Engineer: The target is Stage V sporulation protein S, and the site is a mostly helical patch of its surface. The binder is a nanobody.

Target sequence: MEVLKVSSKSNPNSVAGALAGVLREKGSAEIQAIGAGALNQAVKAVAIARGFVAPSGMDLICIPAFTDVEIDGEERTAIKLIVEPR

Starting binder: QLQLVESGGGLVQAGGSLRLSCTASGSAAIMGWFRQGPGKEREFVAYIVVDNGKKYYADSVKGRFTISRDNAKNTLYLQMNSLKSEDTAVYYCAAFVGTGGGGYYVWGKGTRVTVSS

This is the structural model for those sequences.
């Protein structure tokens, strides 16, 4: 499963395009976001991707979960969004 | 209102090449090509993410088709090489306009490509 890391400065349209590409190639995708700003951009990207892939017959679901990541020796809590067609 | 105008369709023999063009009257987040063959549903062909230039292709056209964009002319291209009879379709230029509400598609009227044996 390919992981897309999103920041508060990420362009949701670009993330949506990348997300759609991963879904077409691998069948599922994961987005990771740390903090509210990044999460906002990640959720927007999923919403955009749903519209983008609809003409291809895909209907995406998004499953949020917590995950821990390590940055510079410190444990940080992130949200992961698991995205897949249903 | 974003408008898309396709051109470049025509009749071509198998193994041949065509280049489709699509001129846009404004900006979009993602631009691409779909096609609809006789008796078939519209299917994805290729798209480009405008702000970073990344390109994505359907498996059926990988290695044969190339999508590109000319920023100065606001024109999207699809170079189609090694054409096969199954590539016969009406080709639609498509733009996906991202919004805070998830976005929407704008479609061109289509340009017909016929590949003969």
């Amino acid at each position: 499963m390919e992981v897309l890391k999103v920041s508060s400065k990420s362009n949701p349209n670009s993330v949506a395009g990348a997300l759609a590409g991963v879904l077409r190639e691998k069948g599922s995708a994961e987005i990771q976001a740390i903090g509210a700003g990044a999460l906002n951009q990640a959720v927007k990207a999923v919403a955009i991707a749903r519209g983008f892939v609809a003409p291809s017959g895909m209907d995406l679901i998004c499953i949020p979960a917590f995950t821990d990541v390590e940055i510079d020796g410190e444990e940080r809590t992130a949200i992961k969004l698991i995205v897949e067609p249903r | 209102q974003l408008q898309l105008v396709e051109s470049g369709g025509g009749l071509v023999q198998a193994g041949g090449s065509l280049r489709l063009s699509c001129t846009a009257s404004g900006s979009a987040a993602i631009m691409g090509w779909f096609r609809q063959g006789p008796g078939k549903e519209r299917e994805f062909v290729a798209y480009i993410v405008v702000d970073n230039g990344k390109k994505y292709y359907a498996d059926s056209v990988k290695g044969r088709f190339t999508i590109s964009r000319d920023n100065a002319k606001n024109t999207l291209y699809l170079q189609m090489n090694s054409l096969k009879s199954e590539d016969t379709a009406v080709y639609y230029c498509a733009a996906f306009v991202g919004t805070g509400g998830g976005g929407y598609y704008v479609w061109g009227k289509g340009t017909r490509v016929t590949v003969s044996s």

Analyst: Every structure here, and every gain, loss or tie, is computed rather than measured. Numbering runs sequentially along each chain, without an antibody scheme. Substitutions are always in the binder, and each mutant is built on and compared with the incumbent, the best design so far.

Engineer: Take leucine in place of Ala29 and phenylalanine in place of Tyr47. Ala29 rests against target Asn13. Tyr47 hydrogen-bonds to the backbone of target Gly17 and Gly21 and lies against Gly17 and Phe52. Would this hurt the binder's grip?

Analyst: Yes, predicted binding is much weaker, with no reliable bound arrangement. Phenylalanine lacks the hydroxyl that bonds to the backbone, a plausible cause, though the leucine may contribute.

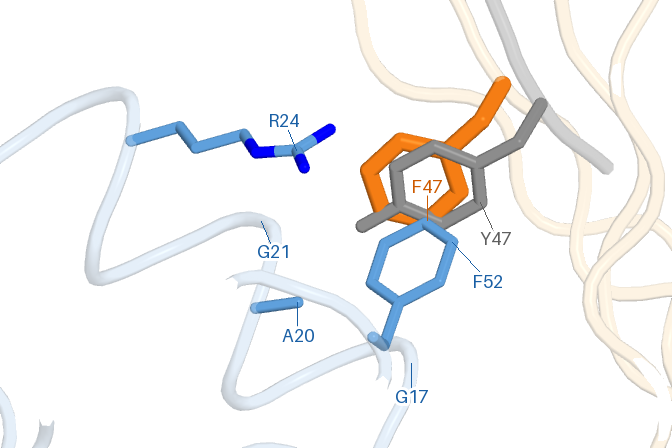
Phenylalanine in place of Tyr47 near target Gly17, Gly21 and Phe52, with the old side chain gray, the new one orange and target residues blue. Here and below, any dashes link polar atoms that lie close in one sampled model; the text counts only contacts that most of the models share.

Engineer: Consider aspartate in place of Asn52 and isoleucine in place of Gly98. The old residues only graze target Ser14 and Asn13, respectively. Is this a better binder than the incumbent?

Analyst: Yes, it is predicted to be better, and both substitutions carry forward. Asp52 hydrogen-bonds to target Ser14, and Ile98 meets target Ile48. Binder Asp51 switches a hydrogen bond from target Ser14 to Asn13, while binder Ala29 and Val49 lose their packing against target Asn13 and Ser14, respectively. The gain could come from the new polar bond, the hydrophobic contact or both.

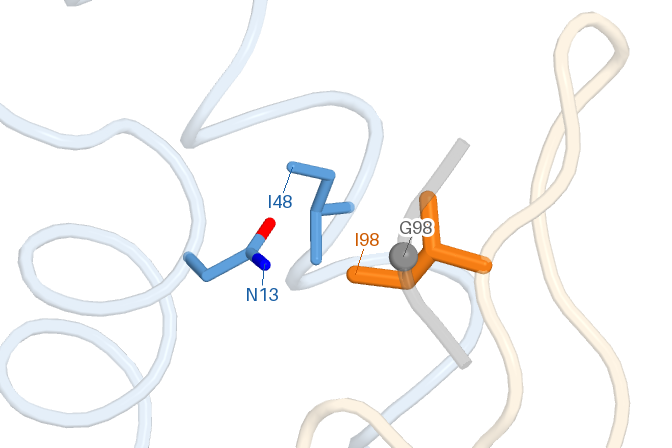
Isoleucine in place of Gly98, with target Asn13 and Ile48.

Engineer: Now glutamate in place of Tyr47 and asparagine in place of Asp51. Tyr47 bonds to the target's glycines, and Asp51 to target Asn11 and Asn13. Does the pair reduce affinity?

Analyst: Yes, predicted affinity falls sharply, and the binder's placement becomes uncertain. Losing either the aromatic ring or the charge at position 51 could be responsible.

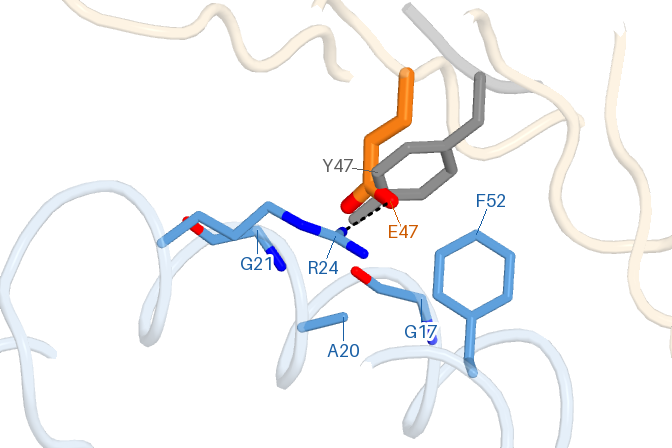
Glutamate in place of Tyr47, with target Gly17, Gly21 and Phe52.

Engineer: Val49 only brushes target Asn13, Ser14 and Gly17. Will serine in its place let the binder engage more strongly?

Analyst: No, far less strongly in the prediction, which yields no dependable complex. Such light contacts don't explain the loss. Valine may support the binder's own structure beside the loop carrying Asp51 and Asp52.

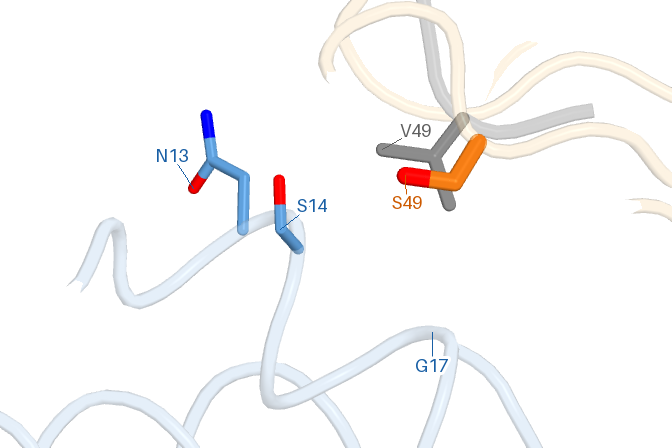
Serine in place of Val49, with target Asn13, Ser14 and Gly17.

Engineer: How does valine in place of Tyr47 affect complex formation, given the tyrosine's contacts with target Gly17, Gly21 and Phe52?

Analyst: Complex formation is predicted to be strongly disfavoured, with no clear docking position. Glycines leave a helix's backbone exposed, and valine probably cannot cover that flat patch. Its side chain also offers no hydrogen bond.

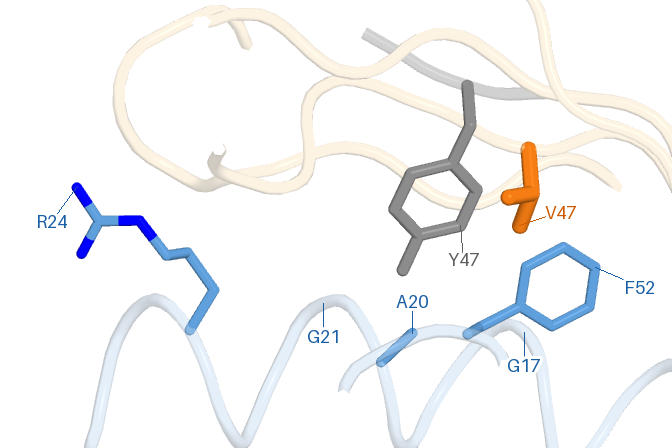
Valine in place of Tyr47, with target Gly17, Gly21 and Phe52.

Engineer: Take histidine in place of Asp52 and leucine in place of Tyr105. Binder Asp52 bonds to target Ser14. Tyr105 bonds to the backbone of target Phe52 and leans on Phe52 and Pro55. Would this mutant loosen the grip?

Analyst: Yes, modelled binding weakens greatly, and no new contacts can be trusted. A polar contact and a hydrophobic patch are altered together, so neither substitution can be singled out.

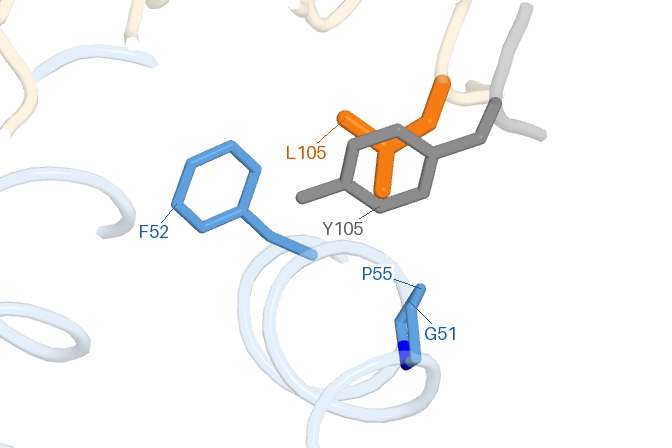
Leucine in place of Tyr105, with target Gly51, Phe52 and Pro55.

Engineer: Asp51 hydrogen-bonds to target Asn11 and Asn13. Does glycine in its place make a better binder than the incumbent?

Analyst: No, a much poorer one is predicted, without a settled position on the target. Glycine removes the carboxylate, a good partner for asparagine amides, and may also make the loop floppier.

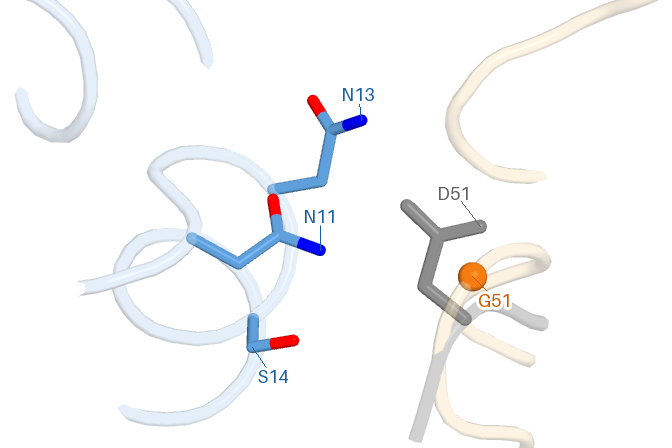
Glycine in place of Asp51, with target Asn11, Asn13 and Ser14.

Engineer: Next is threonine in place of Ile30 with isoleucine in place of Phe96. Both old residues touch target Phe52, and Phe96 also covers target Gly51. Does this lower affinity?

Analyst: Yes, computed affinity drops steeply, leaving the bound geometry unresolved. Both replacements are smaller, which likely thins the hydrophobic cover around target Phe52, but their separate effects are unknown.

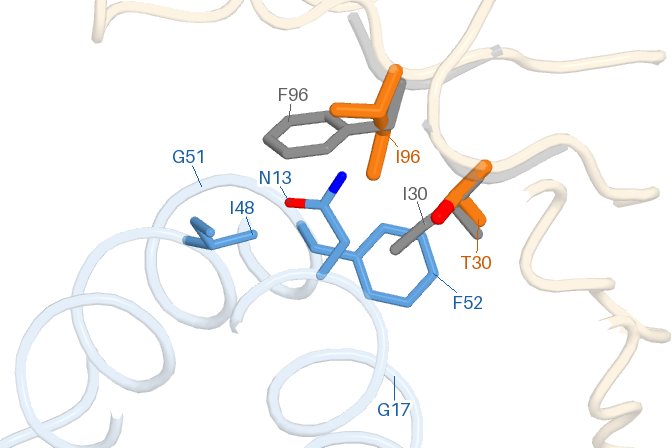
Isoleucine in place of Phe96 and threonine in place of Ile30, overlaid on the earlier design's pose, with target Ile48, Gly51 and Phe52.

Engineer: Will arginine in place of Ile30, that neighbour of target Phe52, strengthen engagement?

Analyst: No, engagement is expected to be far weaker, and no convincing complex emerges. A long, charged side chain probably suits this aromatic surface less well than a compact, nonpolar one.

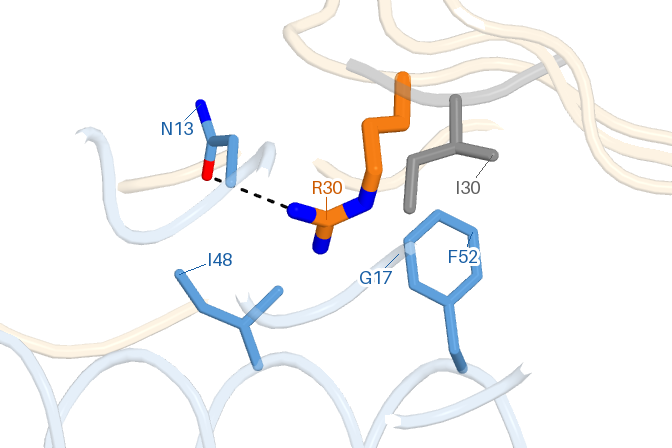
Arginine in place of Ile30, with target Asn13, Ile48 and Phe52.

Engineer: Tyr105 sits against target Phe52 and Pro55 and bonds to the Phe52 backbone. What does threonine in its place do to complex formation?

Analyst: It is predicted to be heavily disfavoured. Thr105 merely skims target Gly51. Binder Tyr56 gains a hydrogen bond to the backbone of target Ala18, and binder Phe96 reaches target Ile48, but these don't compensate. Threonine seems too short to cover the tyrosine's patch.

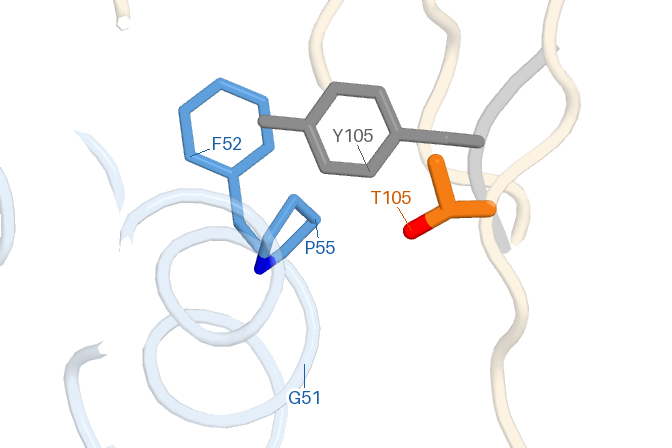
Threonine in place of Tyr105, with target Gly51, Phe52 and Pro55.

Engineer: Would serine in place of Asp51, the partner of target Asn11 and Asn13, hurt the binder's hold?

Analyst: Yes, predicted binding is much weaker, with no trustworthy placement. Serine can hydrogen-bond, so polarity alone appears insufficient. Aspartate's reach or charge may matter.

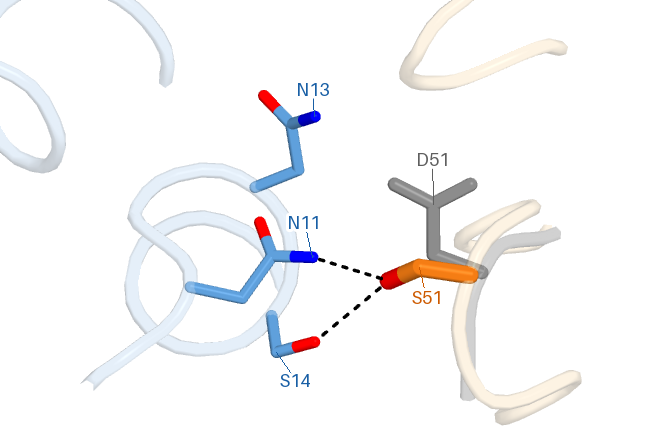
Serine in place of Asp51, with target Asn11, Asn13 and Ser14.

Engineer: With histidine in place of Asp51, facing the same target asparagines, is the mutant better than the incumbent?

Analyst: No, it is modelled as a far poorer binder, and its orientation is unclear. Histidine has hydrogen-bonding groups, but its ring may fit badly, and it lacks the negative charge.

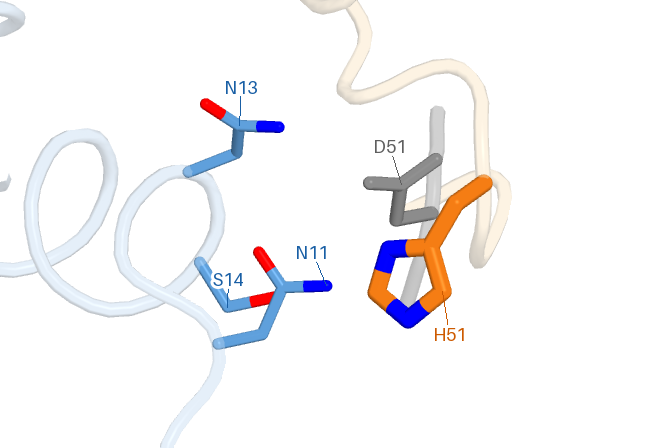
Histidine in place of Asp51, with target Asn11, Asn13 and Ser14.

Engineer: Does leucine in place of Asp51, again opposite target Asn11 and Asn13, reduce affinity?

Analyst: Yes, expected affinity is greatly reduced, with no well-defined complex. Leucine branches like aspartate, but its side chain cannot hydrogen-bond, suggesting that shape alone is not enough at this polar spot.

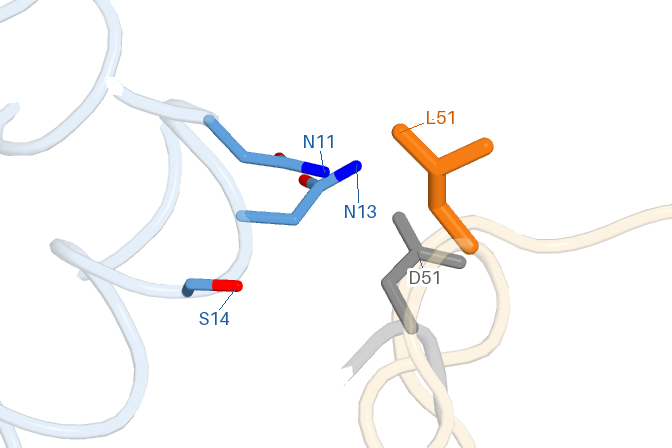
Leucine in place of Asp51, with target Asn11, Asn13 and Ser14.

Engineer: Tyr47 bonds to the backbone of target Gly17 and Gly21 and touches Phe52. Will serine in its place engage the target more strongly?

Analyst: No, much less strongly by prediction, and the binder finds no definite seat. Serine keeps a hydroxyl, but presumably the ring is needed to carry that group to the backbone and fill the space between.

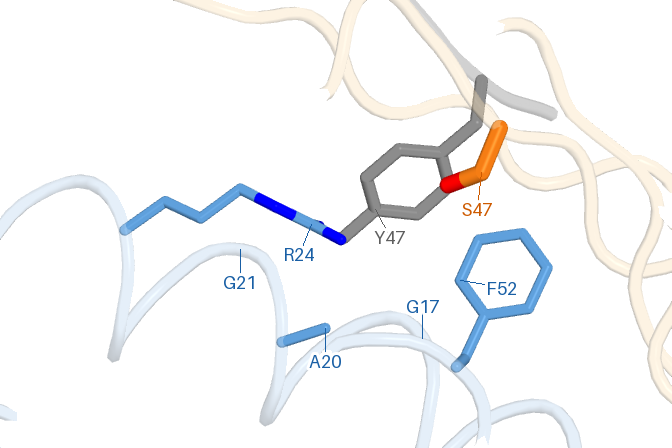
Serine in place of Tyr47, with target Gly17, Gly21 and Phe52.

Engineer: Consider methionine in place of Tyr105, whose ring meets target Phe52 and Pro55 and which bonds to the Phe52 backbone. What happens to complex formation?

Analyst: It is predicted to be about unchanged, so the incumbent keeps Tyr105. Met105 preserves the packing without the hydrogen bond, and binder Phe96 gains contact with target Ile48. Set beside threonine, this suggests that nonpolar reach matters more than the bond. The earlier leucine mutant may have suffered from leucine's shorter, branched shape or from the accompanying histidine.

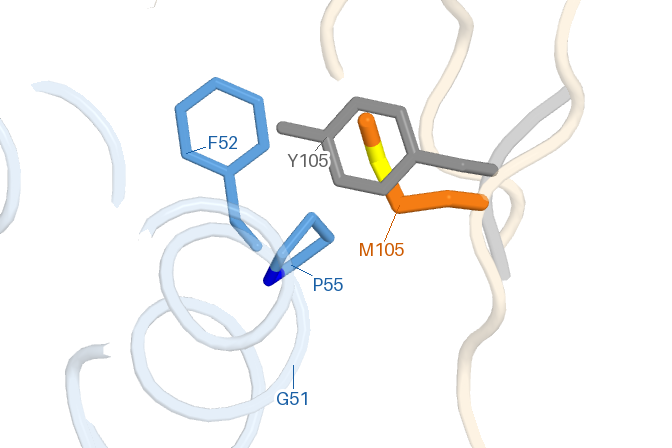
Methionine in place of Tyr105, with target Gly51, Phe52 and Pro55.

Engineer: Phe96 lies against target Gly51 and Phe52. Would tyrosine in its place hurt the grip?

Analyst: No, it is predicted to improve it, and this mutant becomes the incumbent. Tyr96 keeps those contacts, presses against target Ile48 and hydrogen-bonds to its backbone. The added hydroxyl likely anchors a ring that already fits.

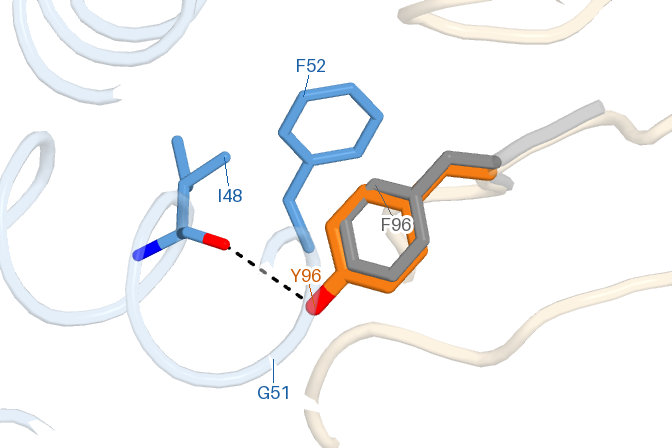
Tyrosine in place of Phe96, with target Ile48, Gly51 and Phe52.

Engineer: Now phenylalanine in place of Ile30 and threonine in place of Tyr96. Ile30 touches target Phe52, while Tyr96 spans target Ile48, Gly51 and Phe52 and makes that backbone bond. Is this a better binder?

Analyst: No, it is predicted to be far poorer. Phe30 contacts target Asn13, Ile48 and Phe52, but Thr96 scarcely reaches Phe52. Losing the tyrosine probably outweighs anything the new ring adds, although neither substitution is isolated.

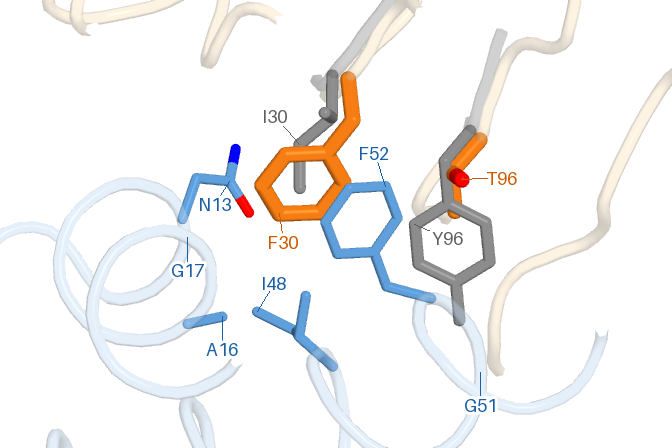
Phenylalanine in place of Ile30 and threonine in place of Tyr96, with target Asn13, Ile48, Gly51 and Phe52.

Engineer: Take isoleucine in place of Ala29 and threonine in place of Lys55. In this incumbent Ala29 again rests against target Asn13, and Lys55 has no lasting target contact. Does the pair reduce affinity?

Analyst: No, computed affinity stays about level, and neither is kept. Ile29 still touches target Asn13, and Thr55 finds no regular partner, so the interface seems little altered.

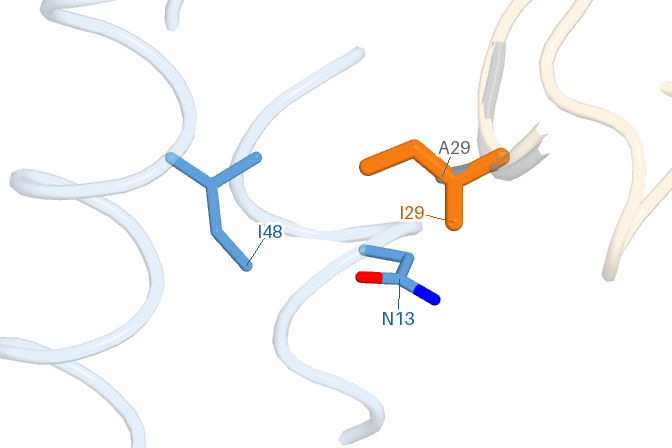
Isoleucine in place of Ala29, with target Asn13 and Ile48.

Engineer: Which design is best overall?

Analyst: The one with aspartate in place of Asn52, tyrosine in place of Phe96 and isoleucine in place of Gly98. It is predicted to bind far better than the start, with a confidently modelled interface.

Its sequence: QLQLVESGGGLVQAGGSLRLSCTASGSAAIMGWFRQGPGKEREFVAYIVVDDGKKYYADSVKGRFTISRDNAKNTLYLQMNSLKSEDTAVYYCAAYVITGGGGYYVWGKGTRVTVSS

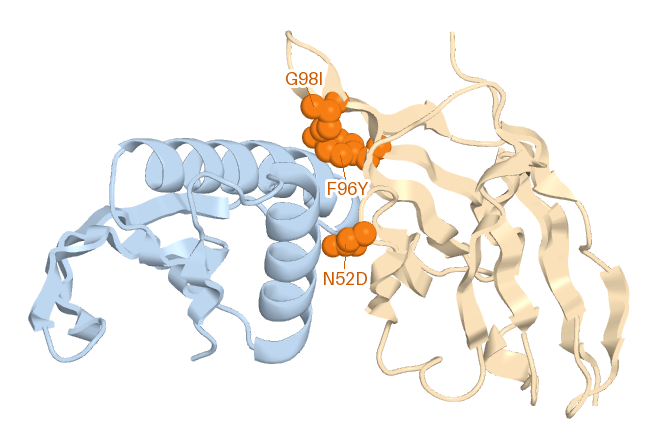
The whole final complex, with the target pale blue, the binder pale orange and side chains that differ from the start as orange spheres.

Engineer: What does this target want from a binder?

Analyst: The predictions favour tyrosines that lie against the helices and hydrogen-bond to their backbone: binder Tyr47 at target Gly17 and Gly21, and binder Tyr96 at target Ile48. Around target Ile48, Phe52 and Pro55 they favour nonpolar cover, supplied by binder Ile30, Ile98 and a long side chain at 105, either tyrosine or methionine. At target Asn11, Asn13 and Ser14 they favour short hydrogen-bond acceptors, binder Asp51 and Asp52, though Asp52 and Ile98 are supported only as a pair. Binder Phe34, Phe44, Tyr56 and Trp107 also make contact but are never varied, while positions 29 and 55 appear to tolerate some change.

The predictions argue against shrinking the binder's aromatic residues to short side chains, replacing Asp51, or putting arginine at 30. They also favour keeping Val49 over serine, despite how little of the target it touches.